Biochemist: The target is a DUF433 domain-containing protein from Actinomycetota.

Target sequence: MSTHSGSIQRSFRLSRRTADLLDEASDASGETRNALTDRLLGEAVRTDRHPLIRFRSSEDGRREPWLIGTRLRVRQVITTVRAHGGDIDIASEYLGTAPTNVRAAVDYVADFGDEIERDIERAHEIERREKERWERGRAALT

Starting minibinder: GREELLEYASIARRLLPGSETDVEILKDYVRTVDDPEYDDDPENVLKRYRNILKEFEELYEEYKDKYSEEEKEIVRKFLKLLAEFIEEYERRYV

The two are predicted to dock like this:
């Protein structure tokens, strides 16, 4: 098996129906079949293990996990739990969502915590850059 | 309006330390308030809005002495717009 910076070859036999769906999705989205397959399969495996989690595109096109039926991203729930001392019940009351939703985010982090930490860091960096841009704009008025 | 609230939320969060996640959540909810894809219970959504408003009011009281008069006015306008939005949400959906 040949490995380079994070990719490996696997071969699969797909039903005709599934292969057609993949081709249609690739054409519609403009993603290559390789990129789309990797994303869809990775998200599906994660969602299969964590059935209250779904993936959606953020404003900048990146995919991140959300709690199904809500507008809450897993990283937002975790940040809120931490802000309330790790107390799930306090965080669920603050967020106005069921404790089972908060526990689902915590369970997801137990398996994929490094990915959620990267999501949190990315969100912080975006906010930092927007604040700096805003401050430079204000400074230019003087 | 909804657009004015979103504009002030973006400005005010830079004046309310530690509010960034709460403002992001608020903006996601305000931006999509009429979107039928989401099936949130309106009582829970209202609770979320009220909790966030209370937190922002507390942050304003904590930091207001460090603001210029212009900065105070920005945050007060944001809080007023948010309170008005929450009252309208309650009337329409709860």
């Amino acid at each position: 098996m040949s490995t380079h910076s994070g990719s490996i070859q696997r071969s699969f036999r797909l039903s005709r129906r599934t292969a057609d769906l993949l081709d249609e999705a690739s054409d519609a989205s403009g993603e290559t079949r390789n990129a789309l397959t990797d994303r869809l399969l990775g998200e599906a495996v994660r969602t299969d293990r964590h059935p209250l989690i779904r993936f959606r595109s953020s404003e900048d096109g990146r995919r991140e996990p959300w709690l199904i039926g809500t507008r809450l991203r897993v990283r937002q729930v975790i940040t809120t739990v931490r802000a309330h001392g790790g107390d799930i019940d306090i965080a669920s009351e603050y967020l106005g969502t069921a404790p089972t939703n908060v526990r689902a985010a915590v369970d997801y982090v137990a398996d994929f915590g490094d990915e959620i930490e990267r999501d949190i860091e990315r969100a912080h960096e975006i906010e930092r850059r927007e604040k700096e841009r805003w401050e430079r704009g204000r400074a230019a008025l003087t | 309006g909804r657009e004015e609230l979103l504009e002030y939320a973006s400005i005010a969060r830079r004046l309310l330390p530690g509010s960034e996640t709460d403002v992001e959540i608020l903006k996601d909810y305000v931006r999509t308030v009429d979107d039928p894809e989401y099936d949130d219970d309106p009582e829970n959504v209202l609770k979320r809005y009220r909790n966030i408003l209370k937190e922002f009011e507390e942050l304003y009281e904590e930091y207001k002495d460090k603001y210029s008069e212009e900065e105070k006015e920005i945050v007060r306008k944001f809080l007023k717009l948010l309170a008005e939005f929450i009252e309208e949400y309650e009337r329409r959906y709860v």

Structural biologist: All the structures and outcomes here are computed predictions, and none has been tested by experiment.

Biochemist: The first design carries I25V and K47Q. Binder I25 rests against target L72 and Q76, and K47 forms a salt bridge with target E93. Is the effect on affinity positive, negative or null?

Structural biologist: Strongly negative, as predicted, so the start remains the incumbent, our best so far. V25 keeps the same neighbours, but Q47 has no lasting target contact. The lost charge pair or the smaller valine could be responsible.

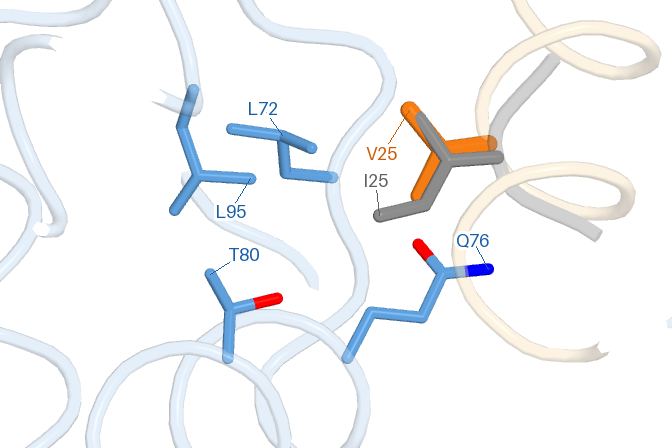
I25V near target L72, Q76 and L95, with the old side chain gray, the new one orange and target residues blue. The close-ups each come from a single predicted structure, whose polar contacts are dashed; a bond that most other predictions lack is treated as absent in the text.

Biochemist: Binder V33 grazes target R71, while R48 lies against target L95 and hydrogen-bonds to its backbone. Would a design with V33Y and R48D beat the incumbent?

Structural biologist: Probably not; it is predicted to fall far short. No reliable binding arrangement emerges, so there are no new contacts to explain why.

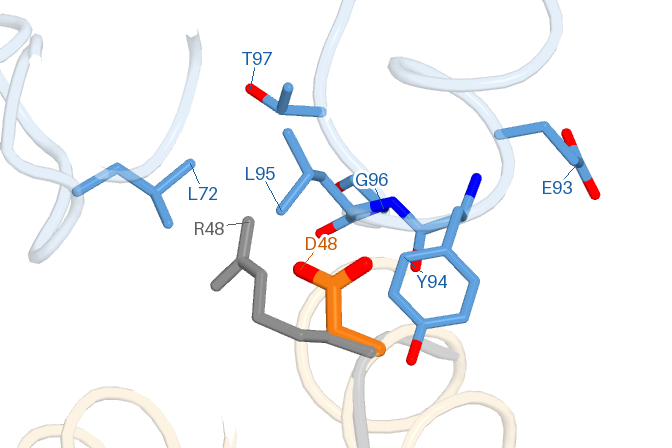
R48D, laid onto the earlier design's pose, near target L72, L95 and G96.

Biochemist: Binder R31 only brushes target E59, as V33 does target R71. What is the expected effect of R31N with V33A?

Structural biologist: Essentially none is expected. N31 makes no steady contact and A33 still grazes R71, suggesting both positions are peripheral here.

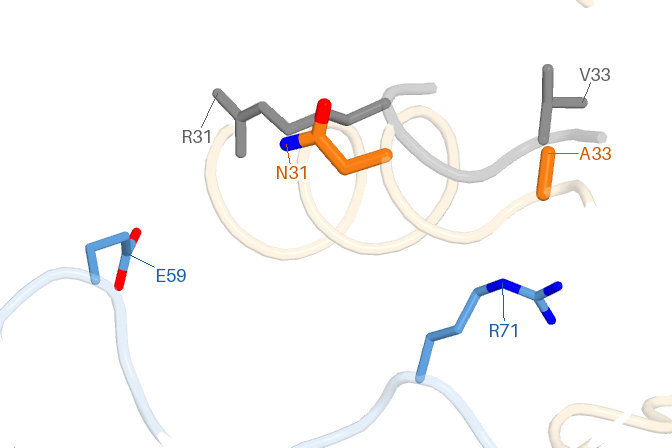
V33A and R31N with target E59 and R71.

Biochemist: Binder D40, in a loop, pairs with target R71, and binder E71, on helix 4, hardly reaches target R138. Is D40E with E71D affinity-enhancing, reducing or neutral?

Structural biologist: Enhancing in the prediction, and this becomes the incumbent. E40 keeps the salt bridge and also rests on target T70, while binder D71 pairs with R138. Binder L15 and I52 gain contact with target W134 and Y94, respectively. Better-placed acids beside these arginines may help, but neither change can be credited alone.

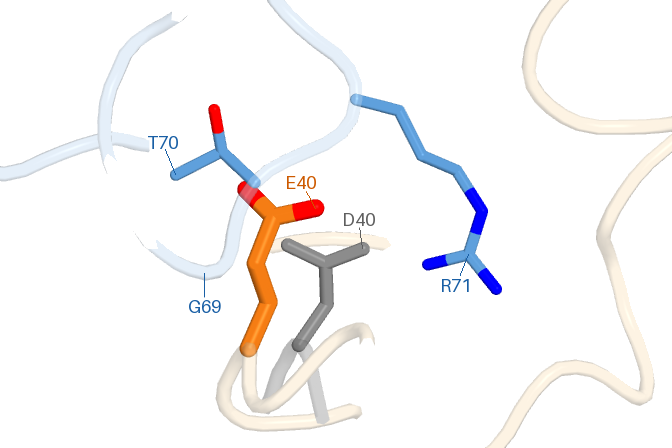
D40E beside target G69, T70 and R71.

Biochemist: Binder E24, on helix 2, pairs with target R75 and hydrogen-bonds to target Q76. Will E24R let the binder engage more strongly?

Structural biologist: No, less strongly, by prediction. R24 finds a salt bridge with target E59 but sits close to target R73 and R75. Repulsion between these positive charges probably outweighs the new pairing.

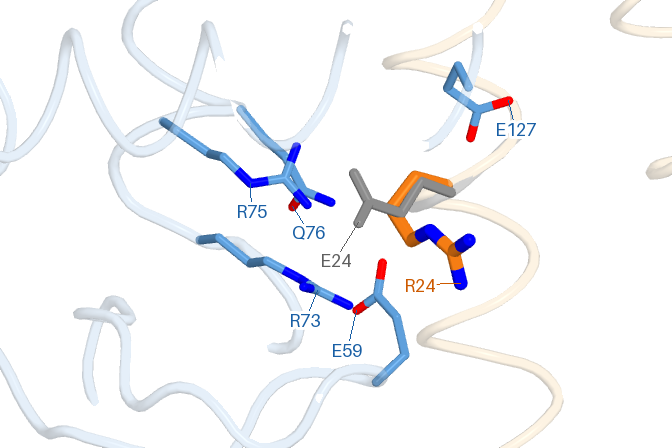
E24R among target E59, R73, R75 and Q76.

Biochemist: One turn along from E24, binder D28 pairs with target R73 and also hydrogen-bonds to Q76. Does E24H with D28W reduce affinity?

Structural biologist: Yes, predicted affinity drops sharply. H24 hydrogen-bonds to target E59 and Q76, and W28 lies against target E59, W66 and R71. Both acids' salt bridges are gone, along with the incumbent's between binder R31 and E59. The new contacts apparently cannot replace those charge pairs.

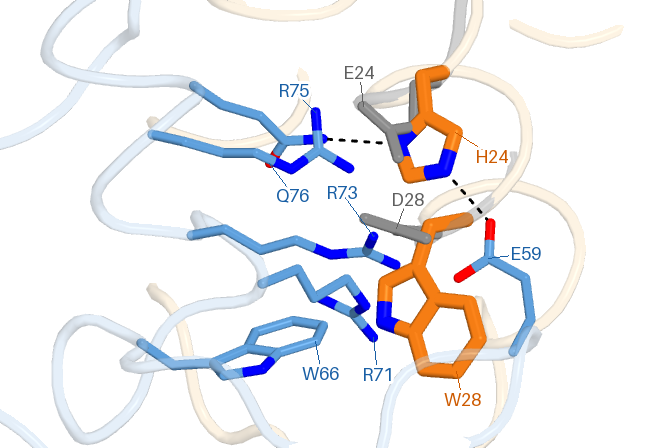
D28W and E24H with target E59, W66, R73, R75 and Q76.

Biochemist: Binder E55, on helix 3, skims target Y94. Is the effect of E55Q positive, negative or null?

Structural biologist: Null, as modelled. Q55 skims Y94 too, so the charge seems to matter little at this edge.

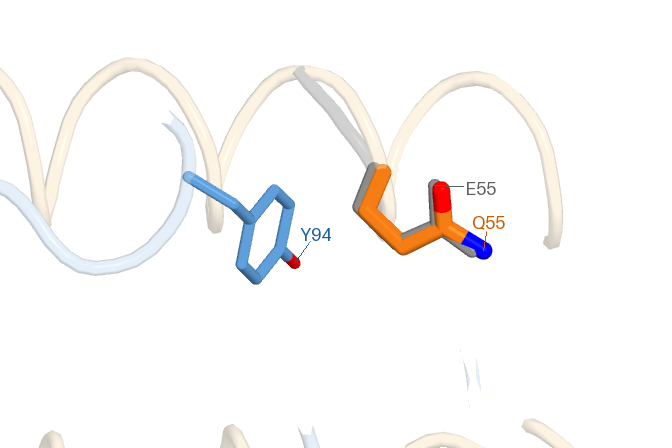
E55Q beside target Y94.

Biochemist: In the incumbent, binder R31 pairs with target E59, and E40 contacts target T70 and R71. Would R31M with E40K bind better?

Structural biologist: Probably not; it is expected to fall short. M31 only grazes E59, K40 has no stable partner, and binder D28 loses its hydrogen bond to target Q76. Lysine is a poor match for R71, though losing either salt bridge could contribute.

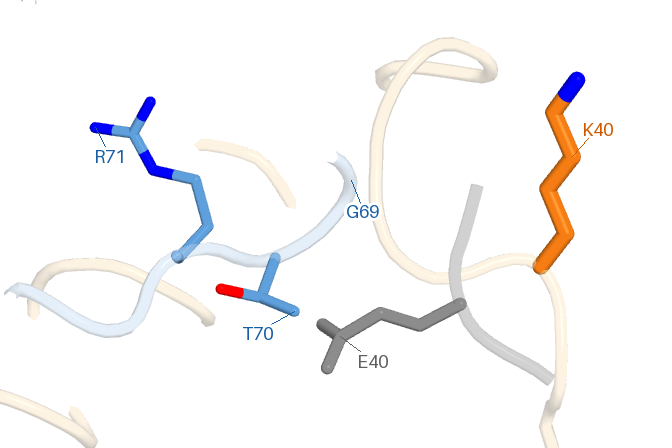
E40K near target G69, T70 and R71.

Biochemist: Binder L15, on helix 1, leans on target W134. Briefly, what should L15M do to binding?

Structural biologist: It is expected to have no real effect. M15 leans on the same ring, so either hydrophobic side chain seems to serve.

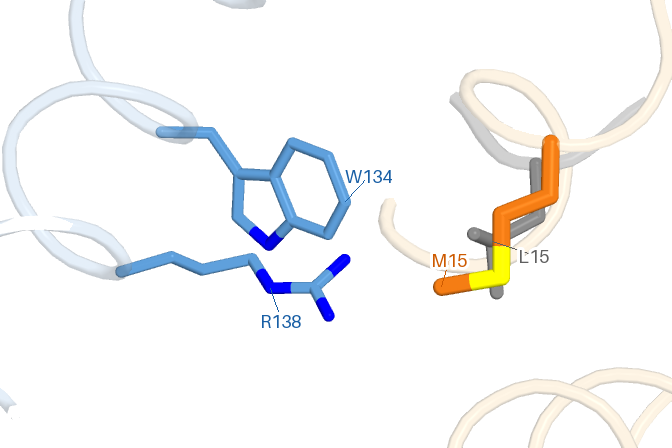
L15M with target W134 and R138.

Biochemist: Binder R13 forms a salt bridge with target E127, as binder E37 does with target R56. How would you categorise R13Y with E37D?

Structural biologist: Affinity-neutral in the prediction. Y13 just brushes target E127 and E130, and D37 loses steady contact, while binder Y38 gains contact with target W66. Those salt bridges look dispensable, unless the new packing compensates.

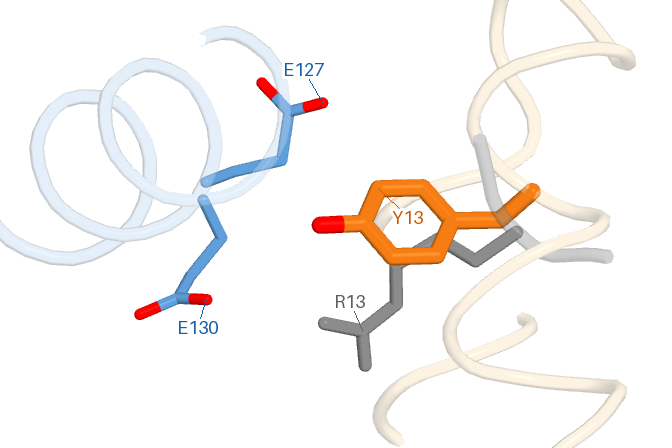
R13Y near target E127 and E130.

Biochemist: Binder T32 hydrogen-bonds to target R71, and the backbone of binder D39 bonds to that of target G69. Will T32E with D39T strengthen engagement?

Structural biologist: No, the modelled strength is about the same. E32 pairs with target R56 and R71, but T39 scarcely meets G69, and binder E37 loses its pairing with R56. Gains and losses may cancel.

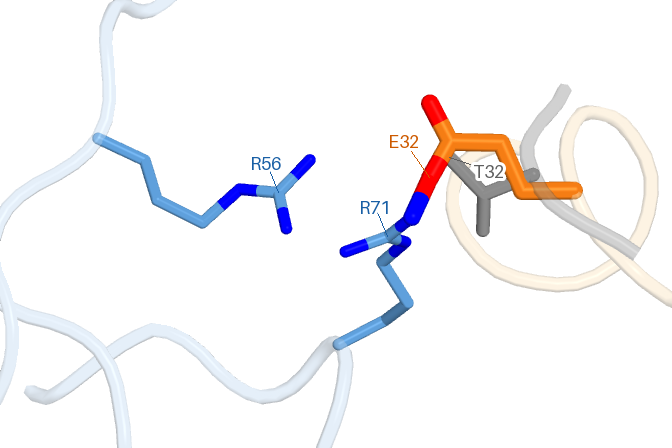
T32E with target R56 and R71.

Biochemist: Binder I52, on helix 3, sits against target Y94. Does I52F reduce affinity?

Structural biologist: No, it raises predicted affinity, and F52 joins E40 and D71 in the incumbent. The ring contacts both Y94 and target L95, probably covering this hydrophobic patch more fully than isoleucine can. As the only change, it earns the credit.

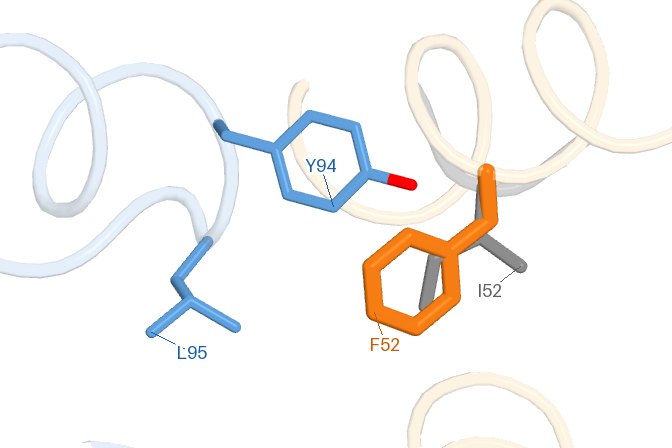
I52F beside target Y94 and L95.

Biochemist: Binder E24 engages target R75 and Q76, while R48 lies along target L72 and L95, bonding to the latter's backbone. Is E24D with R48Y positive, negative or null for affinity?

Structural biologist: Negative, by a large predicted margin. D24 keeps both partners, but Y48 hardly reaches target L95 and G96, and binder N44 loses contact with G96. Poor packing around the tyrosine is a plausible cause, although the shorter acid may also cost something.

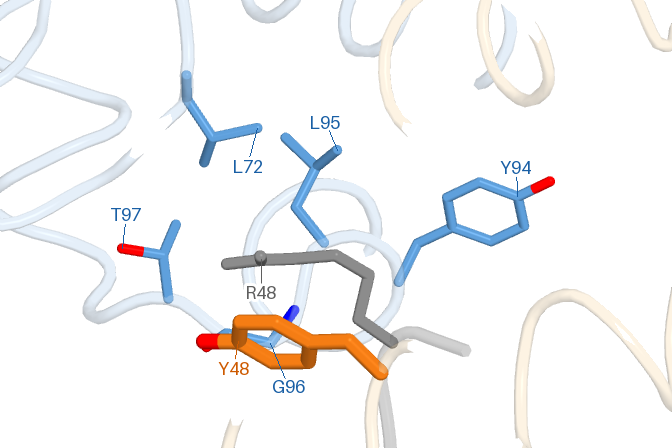
R48Y near target L72, L95 and G96.

Biochemist: Binder E20 rests on target E127. Binder Y38 lies against target R56, T70 and R71, hydrogen-bonding to R56. Would E20V with Y38Q beat the incumbent?

Structural biologist: Probably not; they are predicted to be even. V20 still meets E127, while Q38 merely grazes target G69. The tyrosine's contacts apparently add little.

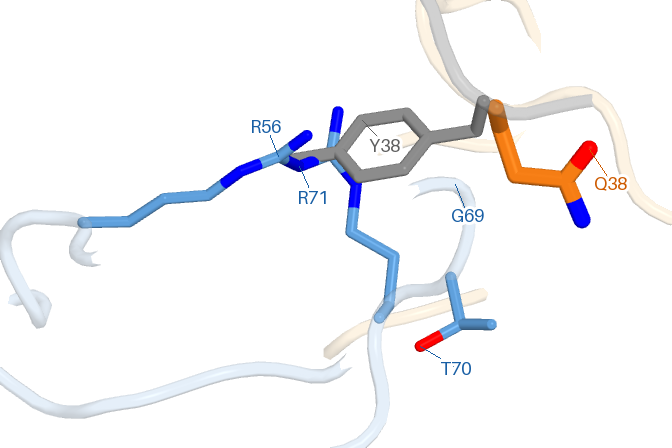
Y38Q with target R56, G69, T70 and R71.

Biochemist: Binder D22 touches and hydrogen-bonds to target Y94, and E24 holds target R75 and Q76. What do you expect from D22M with E24Y?

Structural biologist: Binding is expected to diminish greatly. M22 touches Y94 without the hydrogen bond, and Y24 moves to target H124 and E127. Binder R14 and L15 also lose contact with target W134. Giving up helix 2's polar anchors may shift the binder, though the two changes can't be separated.

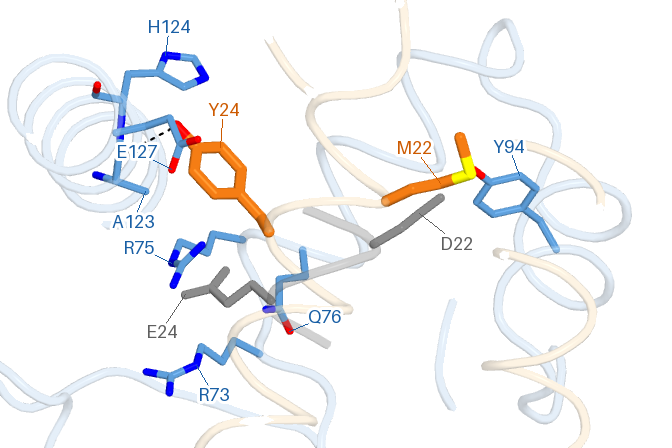
E24Y and D22M with target R75, Q76, Y94, H124 and E127.

Biochemist: Back to binder R13 and E37, paired with target E127 and R56. Is R13H with E37W enhancing, reducing or neutral?

Structural biologist: Neutral, as computed. H13 hydrogen-bonds to E127, W37 lies against R56, and binder R14 picks up a salt bridge with E127. Again, neither original charge seems essential.

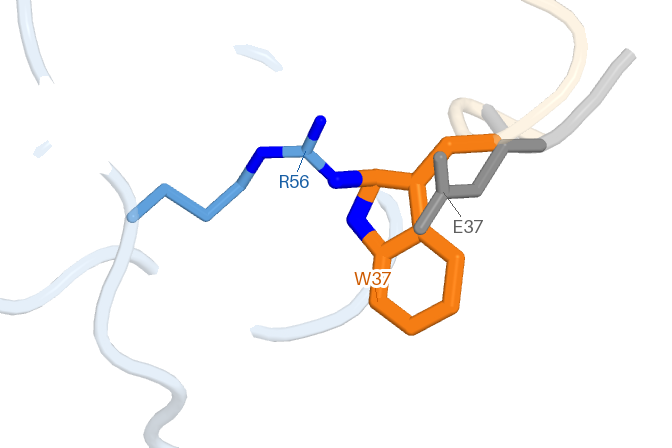
E37W beside target R56.

Biochemist: Binder R14 rests on target K131 and W134, while R48 contacts target L72 and L95, with its hydrogen bond to the L95 backbone. Will R14F with R48M engage the target more strongly?

Structural biologist: Yes, more strongly in the prediction, and both enter the incumbent. F14 spans target E130, K131 and W134, and M48 stays against L95 without the hydrogen bond. Nonpolar packing plausibly suits both sites, but either change could be driving the gain.

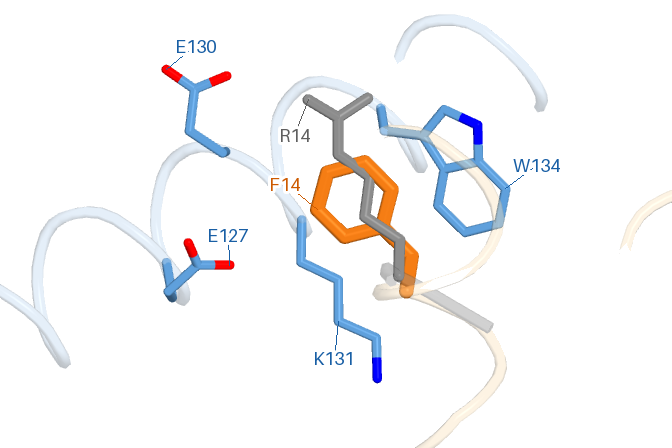
R14F with target E130, K131 and W134.

Biochemist: Binder E20 still touches target E127, and Y38 now rests only on target R71. Does E20Y with Y38L reduce affinity?

Structural biologist: No, predicted affinity stays about level. Y20 meets E127 and L38 contacts target T70 and R71, while binder R13 lets go of E127. Both positions appear tolerant, and the incumbent stands.

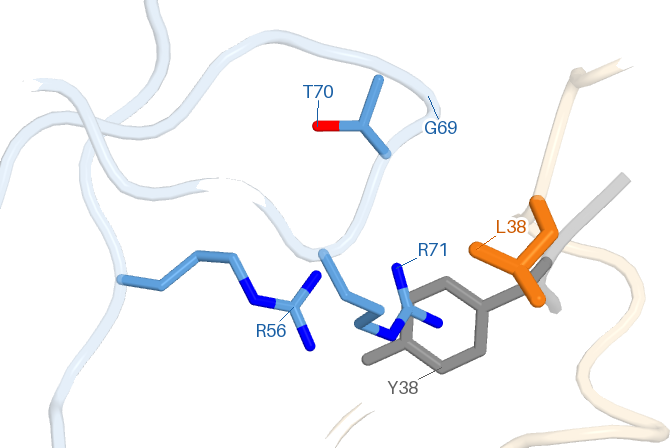
Y38L near target R56, T70 and R71.

Biochemist: Which design is best overall?

Structural biologist: The one carrying R14F, D40E, R48M, I52F and E71D. It is predicted to bind far better than the start, with a confidently modelled interface.

Its sequence: GREELLEYASIARFLLPGSETDVEILKDYVRTVDDPEYDEDPENVLKMYRNFLKEFEELYEEYKDKYSEEDKEIVRKFLKLLAEFIEEYERRYV

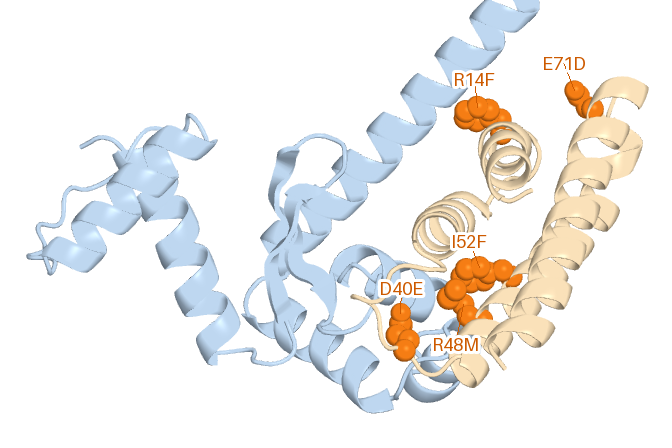
The final complex, with the target pale blue, the binder pale orange and side chains that differ from the start as orange spheres.

Biochemist: So what does this target want from a binder?

Structural biologist: The predictions favor acids facing its arginines: binder E24 and D28 by target R73 and R75, E40 by target R71, and D71 by target R138. The evidence is firmest for E24, since every design replacing it fares worse.

They also favor hydrophobic side chains on two patches: binder F52 and M48 at target Y94 and L95, and binder I11, F14 and L15 around target W134. Only F52's benefit is isolated. Binder D22, I25 and K47 look worth keeping, although each is changed only alongside another position. Binder positions 13, 20, 37, 38 and 55 tolerate the replacements tried.

The predictions argue against positive charges facing the target's arginines, against trading the acids at binder 22, 24 and 28 for bulky neutral residues, and, more tentatively, against aspartate or tyrosine at binder 48.